The target was a bacterial SnoaL-like domain-containing protein.

Target sequence: MHQHSTAALDTALAYHRAWTGRDFDTAMRHVAGGIVCHAPAGRIDGADAFRAFMEPFSRILVGSAVLSAFGDATTALLMYDTETVPVPHAPAAEHLTVHDGRITQLRIIFDRTPFEQARTARDEGKL

Starting nanobody, numbered sequentially along its chain: QVQLVETGGGLVQPGGSLRLSCTASGFTGRVLSMYWVRQAPGKGLEWLSEINQSSNKTSYADSVKGRFTISRDNAKNTLYLQMNSLQPDDTAVYFCAKNVEIDEVLQTTRSYWGQGTQVTVSS

Structure prediction before any mutation:
Amino acid sequence: MHQHSTAALDTALAYHRAWTGRDFDTAMRHVAGGIVCHAPAGRIDGADAFRAFMEPFSRILVGSAVLSAFGDATTALLMYDTETVPVPHAPAAEHLTVHDGRITQLRIIFDRTPFEQARTARDEGKL
Amino acid sequence: QVQLVETGGGLVQPGGSLRLSCTASGFTGRVLSMYWVRQAPGKGLEWLSEINQSSNKTSYADSVKGRFTISRDNAKNTLYLQMNSLQPDDTAVYFCAKNVEIDEVLQTTRSYWGQGTQVTVSS
Repeated sequence: MHQHSTAALDTALAYHRAWTGRDFDTAMRHVAGGIVCHAPAGRIDGADAFRAFMEPFSRILVGSAVLSAFGDATTALLMYDTETVPVPHAPAAEHLTVHDGRITQLRIIFDRTPFEQARTARDEGKL
Repeated sequence: QVQLVETGGGLVQPGGSLRLSCTASGFTGRVLSMYWVRQAPGKGLEWLSEINQSSNKTSYADSVKGRFTISRDNAKNTLYLQMNSLQPDDTAVYFCAKNVEIDEVLQTTRSYWGQGTQVTVSS
């Protein structure tokens, strides 16, 4: 039996399962208080701001599936599909850095444009 | 075949109460949470309340906190929303939903929604 660490991957998958399962208290147990998140709209500092960013997104999620996940002791990469109410096909990728079982840095890549277009249409009554 | 059916909607005067029910059938996989959303005329969907299956923790949107209560009866596979102190702004189609883990290894989840029930609050 060979030995190699996937501690960051395990943490990232536990975090991902929890937030896509709409259990944000459990998800936040995997997040460091000083987390730095790089999202398409900008940098998010700290666990409270991070939760305020991510928890509302989980509430519009109607489906998700991990396409690929890789990692070692400190780094994880996830690519996944989402289906949301306003945007039926919203793929995303995440690069996560993990220390002591907690995510300290997270970079999220996704296309904001469909979400902005859906929000604008809703505000104008077009749904 | 997965099915959720909402009942209990109707016309009610301001200040009144209604209890919505949502009965589910045909589910496979592990239920993670159950929740209510609504859609007022000409508006987007608004998440209202949610109960986590494993922890039984409940959560509410600020707009309904103190007036609405989510509960469930697992033996009847039924989710409830007790709505008190209803106001005209509560007029909407109300949907129940279940979020289910379909594949743990691939971490695949999906929410299933009912067809909705109309609630109208007017004097």

All structures and binding effects described here were computed rather than measured.

The predicted binding outcome for Lys57→Arg with Gln107→Gly, against the starting nanobody as running best, was a loss. In CDR2, Lys57 had formed a salt bridge with target Asp25, whereas arginine paired with target Asp23. In CDR3, Gln107 had rested against target Leu13 and Arg17 and hydrogen-bonded to their backbones, but glycine only grazed target Ser64. Binder Glu104 also stopped packing against Arg17. The lost packing was a plausible cause, although the two replacements were not tested separately.

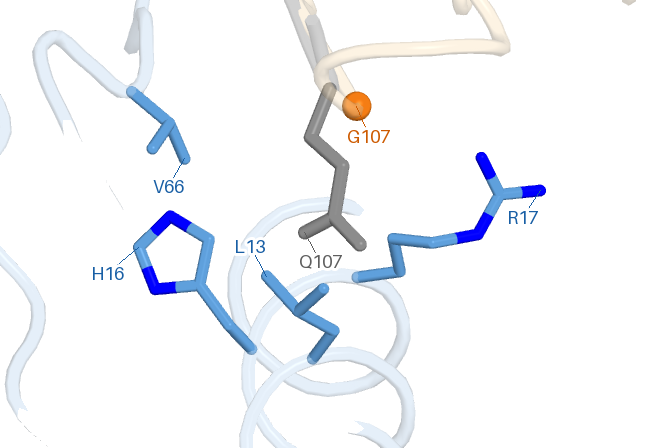
Gln107→Gly is shown with the old side chain in gray, the new residue in orange, and target Leu13, His16, Arg17 and Val66 in blue. Only one of the repeated predictions is pictured each time, with dashes for its possible hydrogen bonds; only those that persist from model to model count as bonds in the text.

The binder bearing Leu32→Phe and Tyr35→Phe was predicted to stick to the target far worse than the running best. In CDR1, Leu32 had touched target Gly21, and Tyr35 had lain against target Arg22. The variant could not be placed reliably, so its contacts were unknown. A ring at position 32 may have crowded this target loop, or the tyrosine hydroxyl may have been needed beside the arginine.

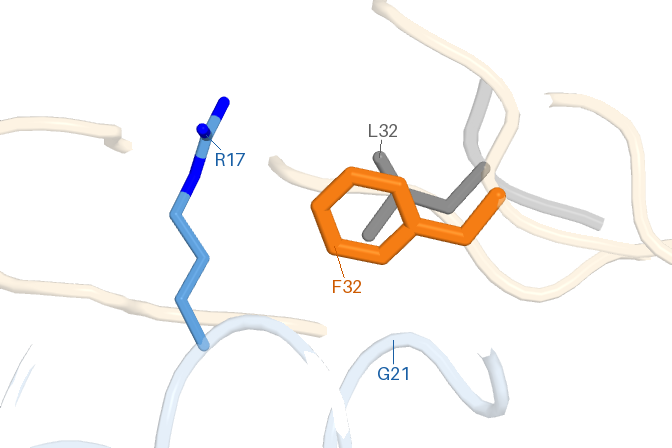
Leu32→Phe is shown with target Arg17 and Gly21.

By the model's reckoning, the design with Glu50→Gln and Thr109→Gly was a far weaker binder than the running best. Glu50 in CDR2 had formed a salt bridge with target Arg22, while Thr109 in CDR3 had touched target Thr20 and hydrogen-bonded to Ser64 in a target strand. No dependable complex emerged. Glutamine lacks the charge for a salt bridge and glycine loosens an extended backbone, so either could have contributed.

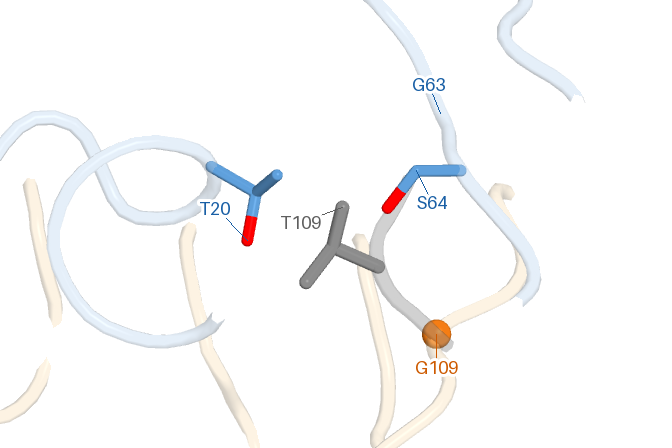
Thr109→Gly is shown with target Thr20, Gly63 and Ser64.

The computed affinity conferred by Leu106→Ser and Ser111→Tyr trailed that of the running best by a wide margin. These CDR3 positions had paired with the target strand through backbone hydrogen bonds, Leu106 with its Val66 and Ser111 with its Val62. The new binding arrangement was uncertain. Backbone pairing requires the chains to approach closely, and a tyrosine where serine had fitted against Val62 may have prevented that.

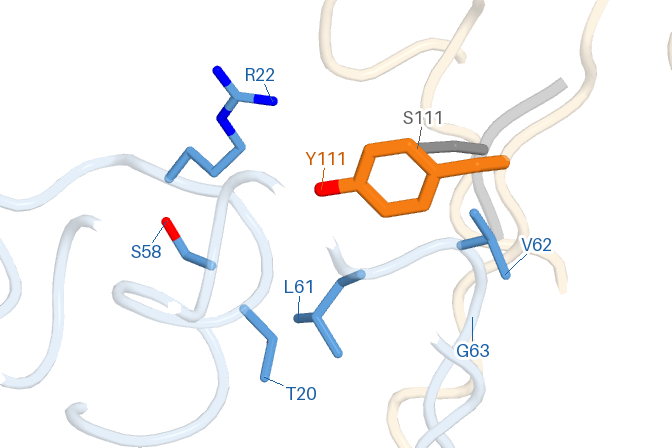
Ser111→Tyr is shown with target Thr20, Arg22, Leu61 and Val62.

In the next design, Arg30→Pro and Thr108→Arg rendered the modelled binder less sticky than the running best. Arg30 in CDR1 had sat near the like charge of target Arg17, and Thr108 in CDR3 had leaned on target Ala65. Removing a repulsion might have been expected to help, but proline also restricts the backbone and could have distorted CDR1. Without a trustworthy structure, the cause stayed open.

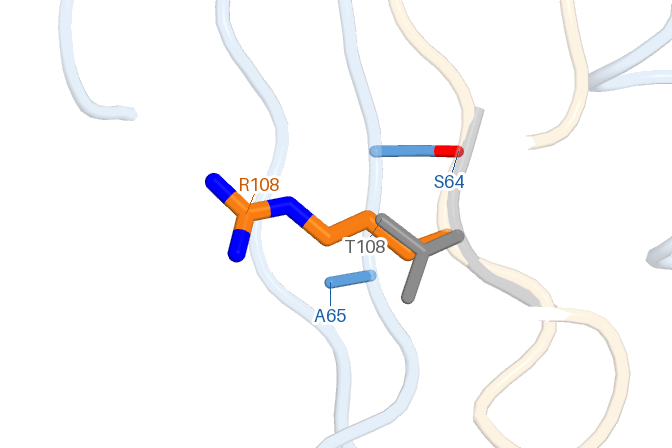
Thr108→Arg is shown with target Ser64 and Ala65.

For Ser33→Tyr with Ser111→Tyr, the predicted outcome relative to the running best was a large loss. Ser33 in CDR1 had touched target Arg22, and Ser111 had nestled against target Val62. Both replacements put a large ring where a small side chain had been. Crowding was a reasonable inference, though the variant had no well-defined placement to confirm it.

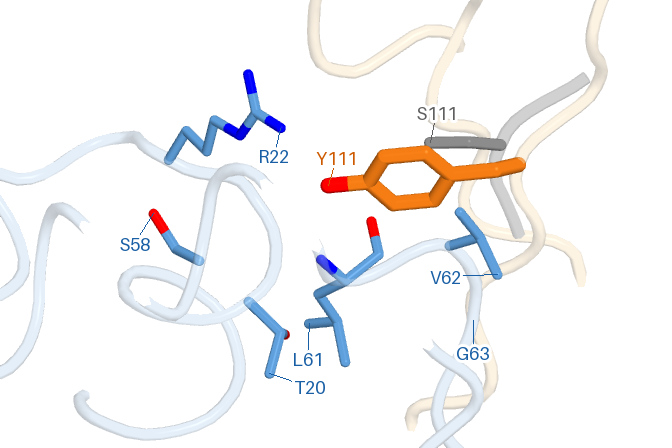
Ser111→Tyr is shown among target Thr20, Arg22, Ser58, Leu61, Val62 and Gly63.

The binder carrying Glu101→Leu and Ser111→Ile was expected to hold the target far less well than the running best. Glu101 in CDR3 had made a salt bridge with target Arg17, which leucine could not supply. Isoleucine added branched bulk beside the backbone bond to target Val62. The modelled complex was too doubtful to show which mattered more.

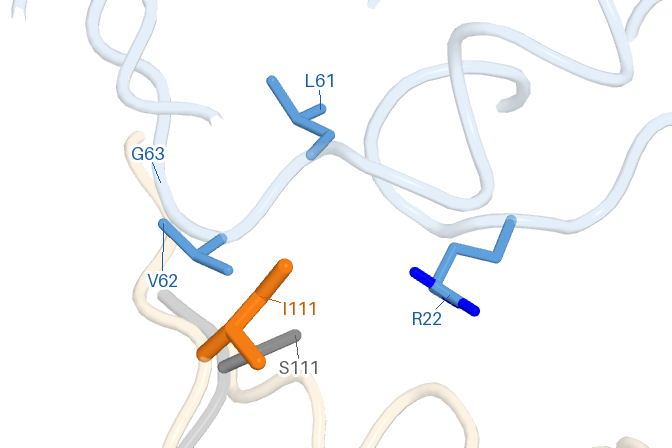
Ser111→Ile, laid onto the earlier design's pose, is shown with target Arg22, Leu61, Val62 and Gly63.

The model judged the design with Lys57→Arg and Thr109→Asp a much weaker binder than the running best. Lys57 had paired with target Asp25, and Thr109 with target Ser64, but the new contacts could not be established. Since Arg57 had allowed a defined complex earlier, suspicion fell on the aspartate, which suits strands poorly and is costly to remove from water.

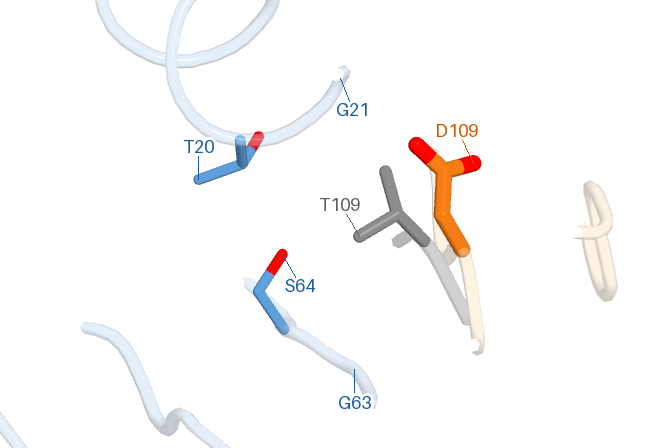
Thr109→Asp is shown with target Thr20, Gly21, Gly63 and Ser64.

The predicted affinity with Tyr35→Arg and Arg110→His fell far below that of the running best, which was still the starting nanobody. Tyr35 had flanked target Arg22, and Arg110 in CDR3 had formed a salt bridge with target Glu83. No convincing fit was found. Charge offered a possible explanation, because arginine at position 35 would repel Arg22, while a mostly neutral histidine would pair poorly with Glu83.

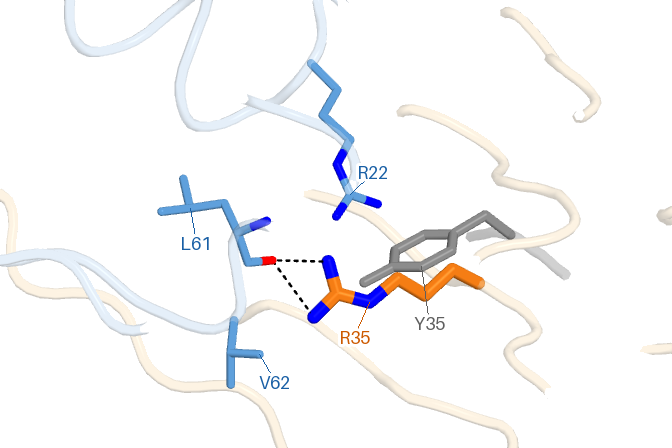
Tyr35→Arg is shown with target Arg22, Leu61 and Val62.

Together, Asn52→Leu and Thr108→Arg made the modelled binder far stickier toward the target, and both were carried into a new running best. Leu52 in CDR2 lay against target Asp23 and Arg108 against target Ala65, as their predecessors had. Elsewhere, binder Asn99 and Thr109 gained hydrogen bonds to the backbones of target Thr20 and Ser64, respectively. Binder Glu104 exchanged its packing and salt bridge with target Arg17 for a hydrogen bond from its own backbone, and binder Arg110 lost its bridge to target Glu83.

The unchanged partners of the replaced residues did not explain so large a gain. The interface may have settled into a better fit, but neither replacement could be credited alone.

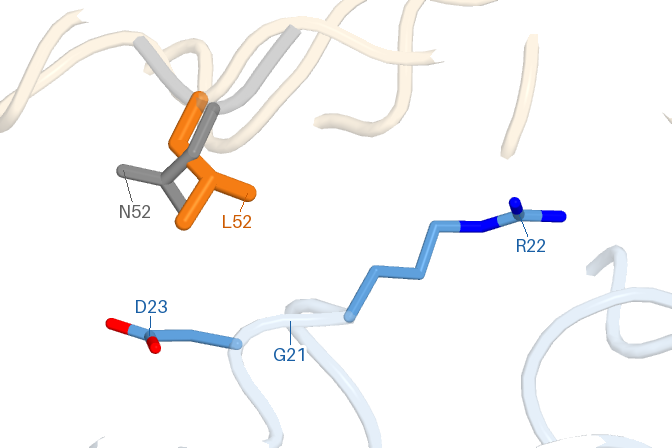
Asn52→Leu is shown with target Gly21, Arg22 and Asp23.

The computed outcome for Tyr35→His with Ser111→Thr, compared with the new running best, was a large loss. Tyr35 had by now been hydrogen-bonding to target Arg22 as well as lying against it, and Ser111 had still adjoined target Val62. The variant's position was unresolved. The shorter histidine may have failed to reach Arg22, or even threonine's extra methyl group may have been too much at position 111.

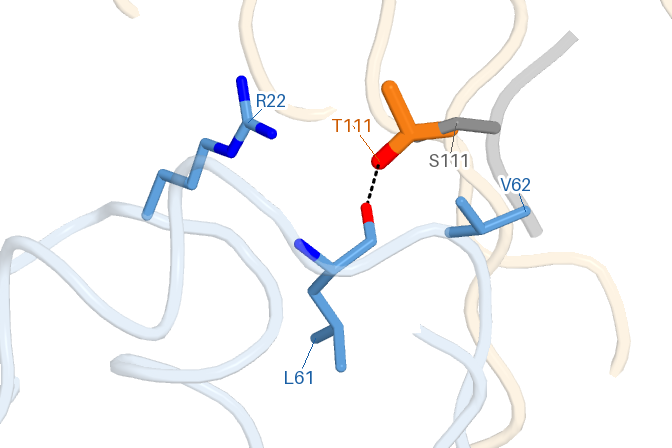
Ser111→Thr is shown with target Arg22, Leu61 and Val62.

The binder bearing Lys57→Gln and Arg108→Tyr was predicted to stick less well than the running best. Glutamine reduced the salt bridge with target Asp25 to a hydrogen bond, while tyrosine kept the contact with target Ala65. Binder Arg110 regained its bridge to target Glu83, but binder Thr109 lost its side-chain bond to the backbone of target Ser64. The weaker attraction to Asp25 may have contributed to the decline.

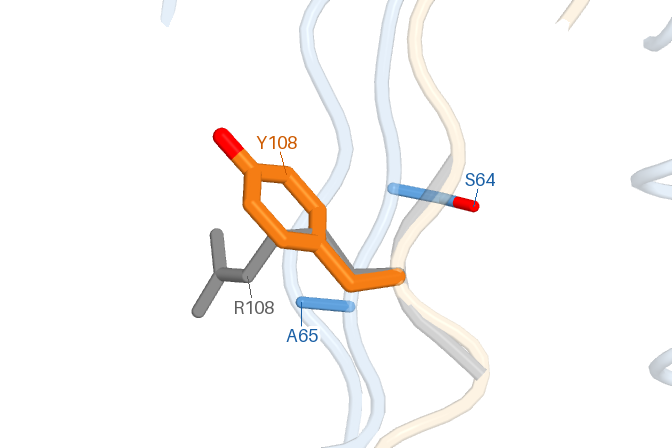
Arg108→Tyr is shown with target Ser64 and Ala65.

By the model's estimate, the design with Gln107→Trp and Ser111→Glu bound far more weakly than the running best. Gln107 had fitted against target Arg17 and Val66, and Ser111 against target Val62. No reliable structure resulted. Tryptophan may have been too large for its site, and glutamate would have brought both length and charge against a nonpolar valine.

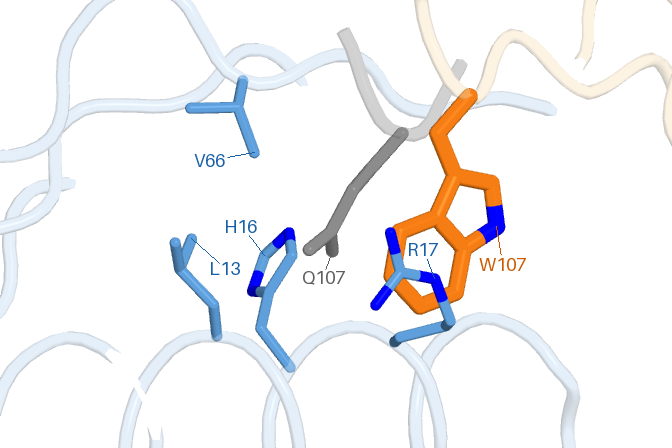
Gln107→Trp, laid onto the earlier design's pose, is shown with target Leu13, His16, Arg17 and Val66.

The affinity expected from Glu50→Trp and Arg108→Ile lagged far behind that of the running best. Glu50 had supplied a countercharge to target Arg22, and Arg108 had touched target Ala65. The new contacts were uncertain, but position 108 had already accommodated quite different side chains. Exchanging the acid for a bulky, neutral ring therefore seemed the likelier cause.

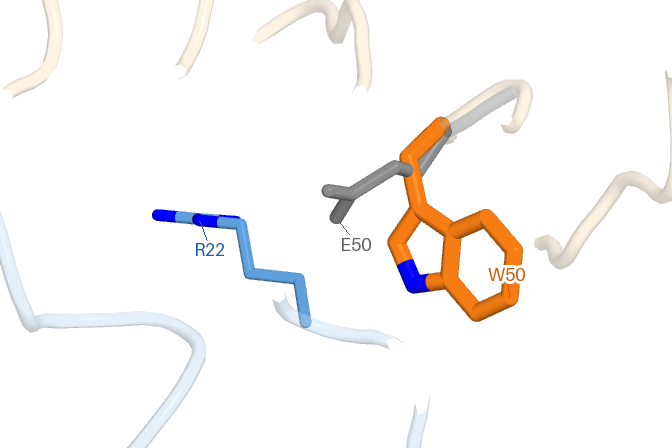
Glu50→Trp, laid onto the earlier design's pose, is shown with target Arg22.

In the prediction, Arg30→Gln and Ser111→Phe left the binder far less sticky than the running best. Glutamine removed a positive charge near target Arg17, which in principle was favorable. Phenylalanine, however, again enlarged the residue paired with target Val62. Obstruction of that pairing fitted the earlier results, although the variant could not be positioned with any certainty.

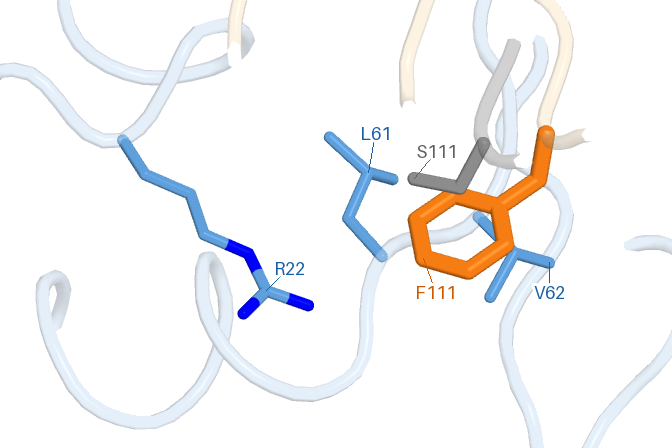
Ser111→Phe is shown with target Arg22, Leu61 and Val62.

For Tyr35→Trp with Leu52→Phe, the predicted binding outcome against the running best was a heavy loss. Tyr35 and Leu52 had met neighboring residues of a target loop, Arg22 and Asp23. No clear binding mode was found. The larger side chains may have overfilled this region, and tryptophan also lacked the hydroxyl that tyrosine had offered to Arg22.

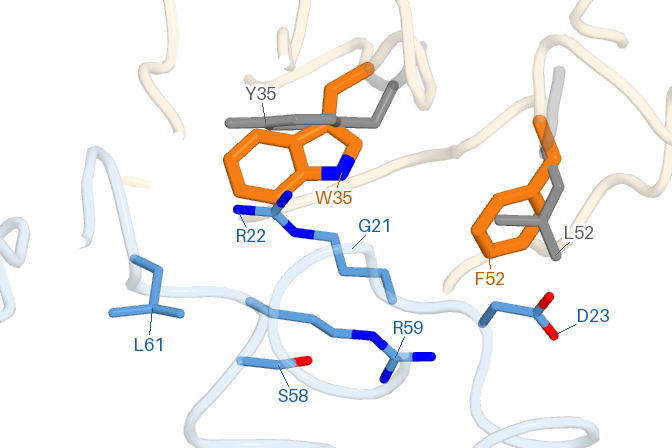
Tyr35→Trp and Leu52→Phe are shown with target Gly21, Arg22, Asp23, Ser58, Arg59 and Leu61.

The binder bearing Gln107→Leu and Thr109→Val was predicted to stick better than the running best, and it took over that role. Leu107 gave up glutamine's hydrogen bonds to the backbones of target Leu13 and Arg17 but stayed packed against target Arg17 and Val66. Val109 lost the bonds made by threonine's hydroxyl, yet kept its backbone pairing with target Ser64 and rested against that residue. Binder Glu104 also lost its backbone bond to Arg17.

A gain despite these losses suggested that shape mattered more here than polarity. Polar groups must shed water to bond across an interface, so their net contribution can be small, and valine preserved the branched shape that suits a strand.

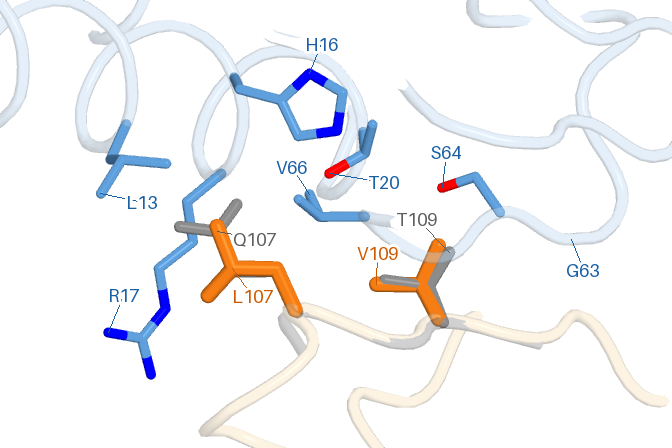
Gln107→Leu and Thr109→Val are shown with target Leu13, Arg17, Thr20, Ser64 and Val66.

The model rated the design with Asn99→Leu and Leu106→Thr a stronger binder than the running best, and both replacements were kept. In CDR3, Leu99 gave up asparagine's hydrogen bond to the backbone of target Thr20 but covered target Gly21 as well as Arg22. Thr106 preserved the backbone bond to target Val66. Binder Leu52 now also reached Arg22, while binder Leu32 lost touch with Gly21. Closer packing around the target loop or threonine's preference for strands could have accounted for the gain.

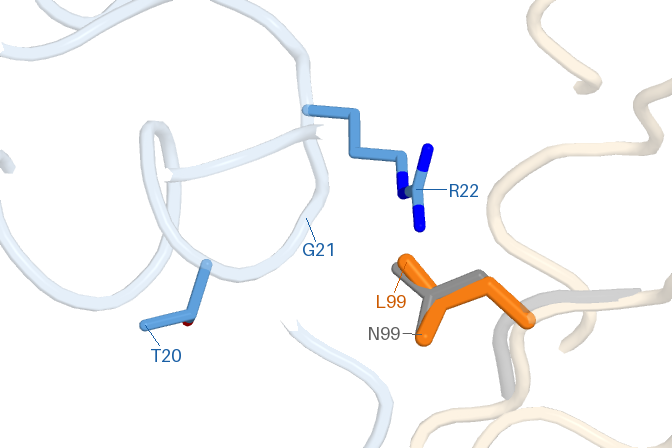
Asn99→Leu is shown with target Thr20, Gly21 and Arg22.

That design was the best overall. It carried Asn52→Leu, Asn99→Leu, Leu106→Thr, Gln107→Leu, Thr108→Arg and Thr109→Val, and was predicted to bind far better than the starting nanobody, with a confidently modelled interface.

Final sequence: QVQLVETGGGLVQPGGSLRLSCTASGFTGRVLSMYWVRQAPGKGLEWLSEILQSSNKTSYADSVKGRFTISRDNAKNTLYLQMNSLQPDDTAVYFCAKLVEIDEVTLRVRSYWGQGTQVTVSS

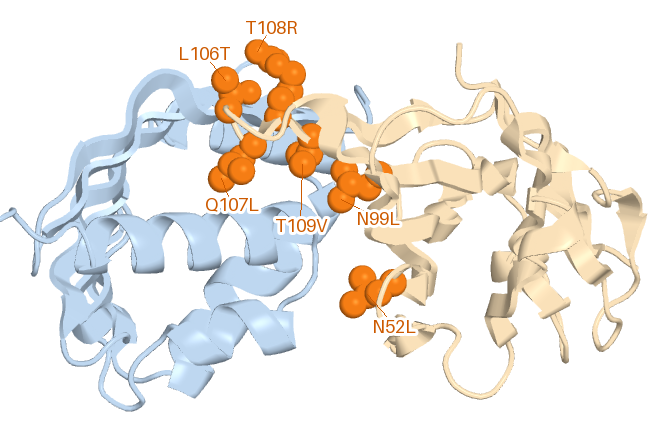
The whole final complex is shown with the target in pale blue, the binder in pale orange, and the side chains that differ from the start as orange spheres.

The predictions favored a binder that surrounded target Arg22, with an acid at position 50, tyrosine at 35, and leucines at 52 and 99. They also favored a CDR3 whose backbone at positions 106, 109 and 111 paired with target Val66, Ser64 and Val62. The best combination there had branched threonine and valine at 106 and 109, a medium-sized nonpolar leucine at 107, arginine at the more permissive 108, and a small serine at 111. Around these sites, binder Lys57 and Glu101 matched the charges of target Asp25 and Arg17, while the binder's framework placed Trp47 against target Arg59, and Leu45 and Trp113 against target Val85.

The predictions disfavored designs that enlarged Ser111, replaced Tyr35, removed the acid at 50 or 101, put glycine at 107 or 109 or aspartate at 109, or introduced aromatic rings at 32, 33, 52 or 107. Because replacements always came in pairs, each of these preferences remained an inference. Overall, the models favored modest aliphatic packing that left the backbone pairing and the salt bridge to target Arg22 intact.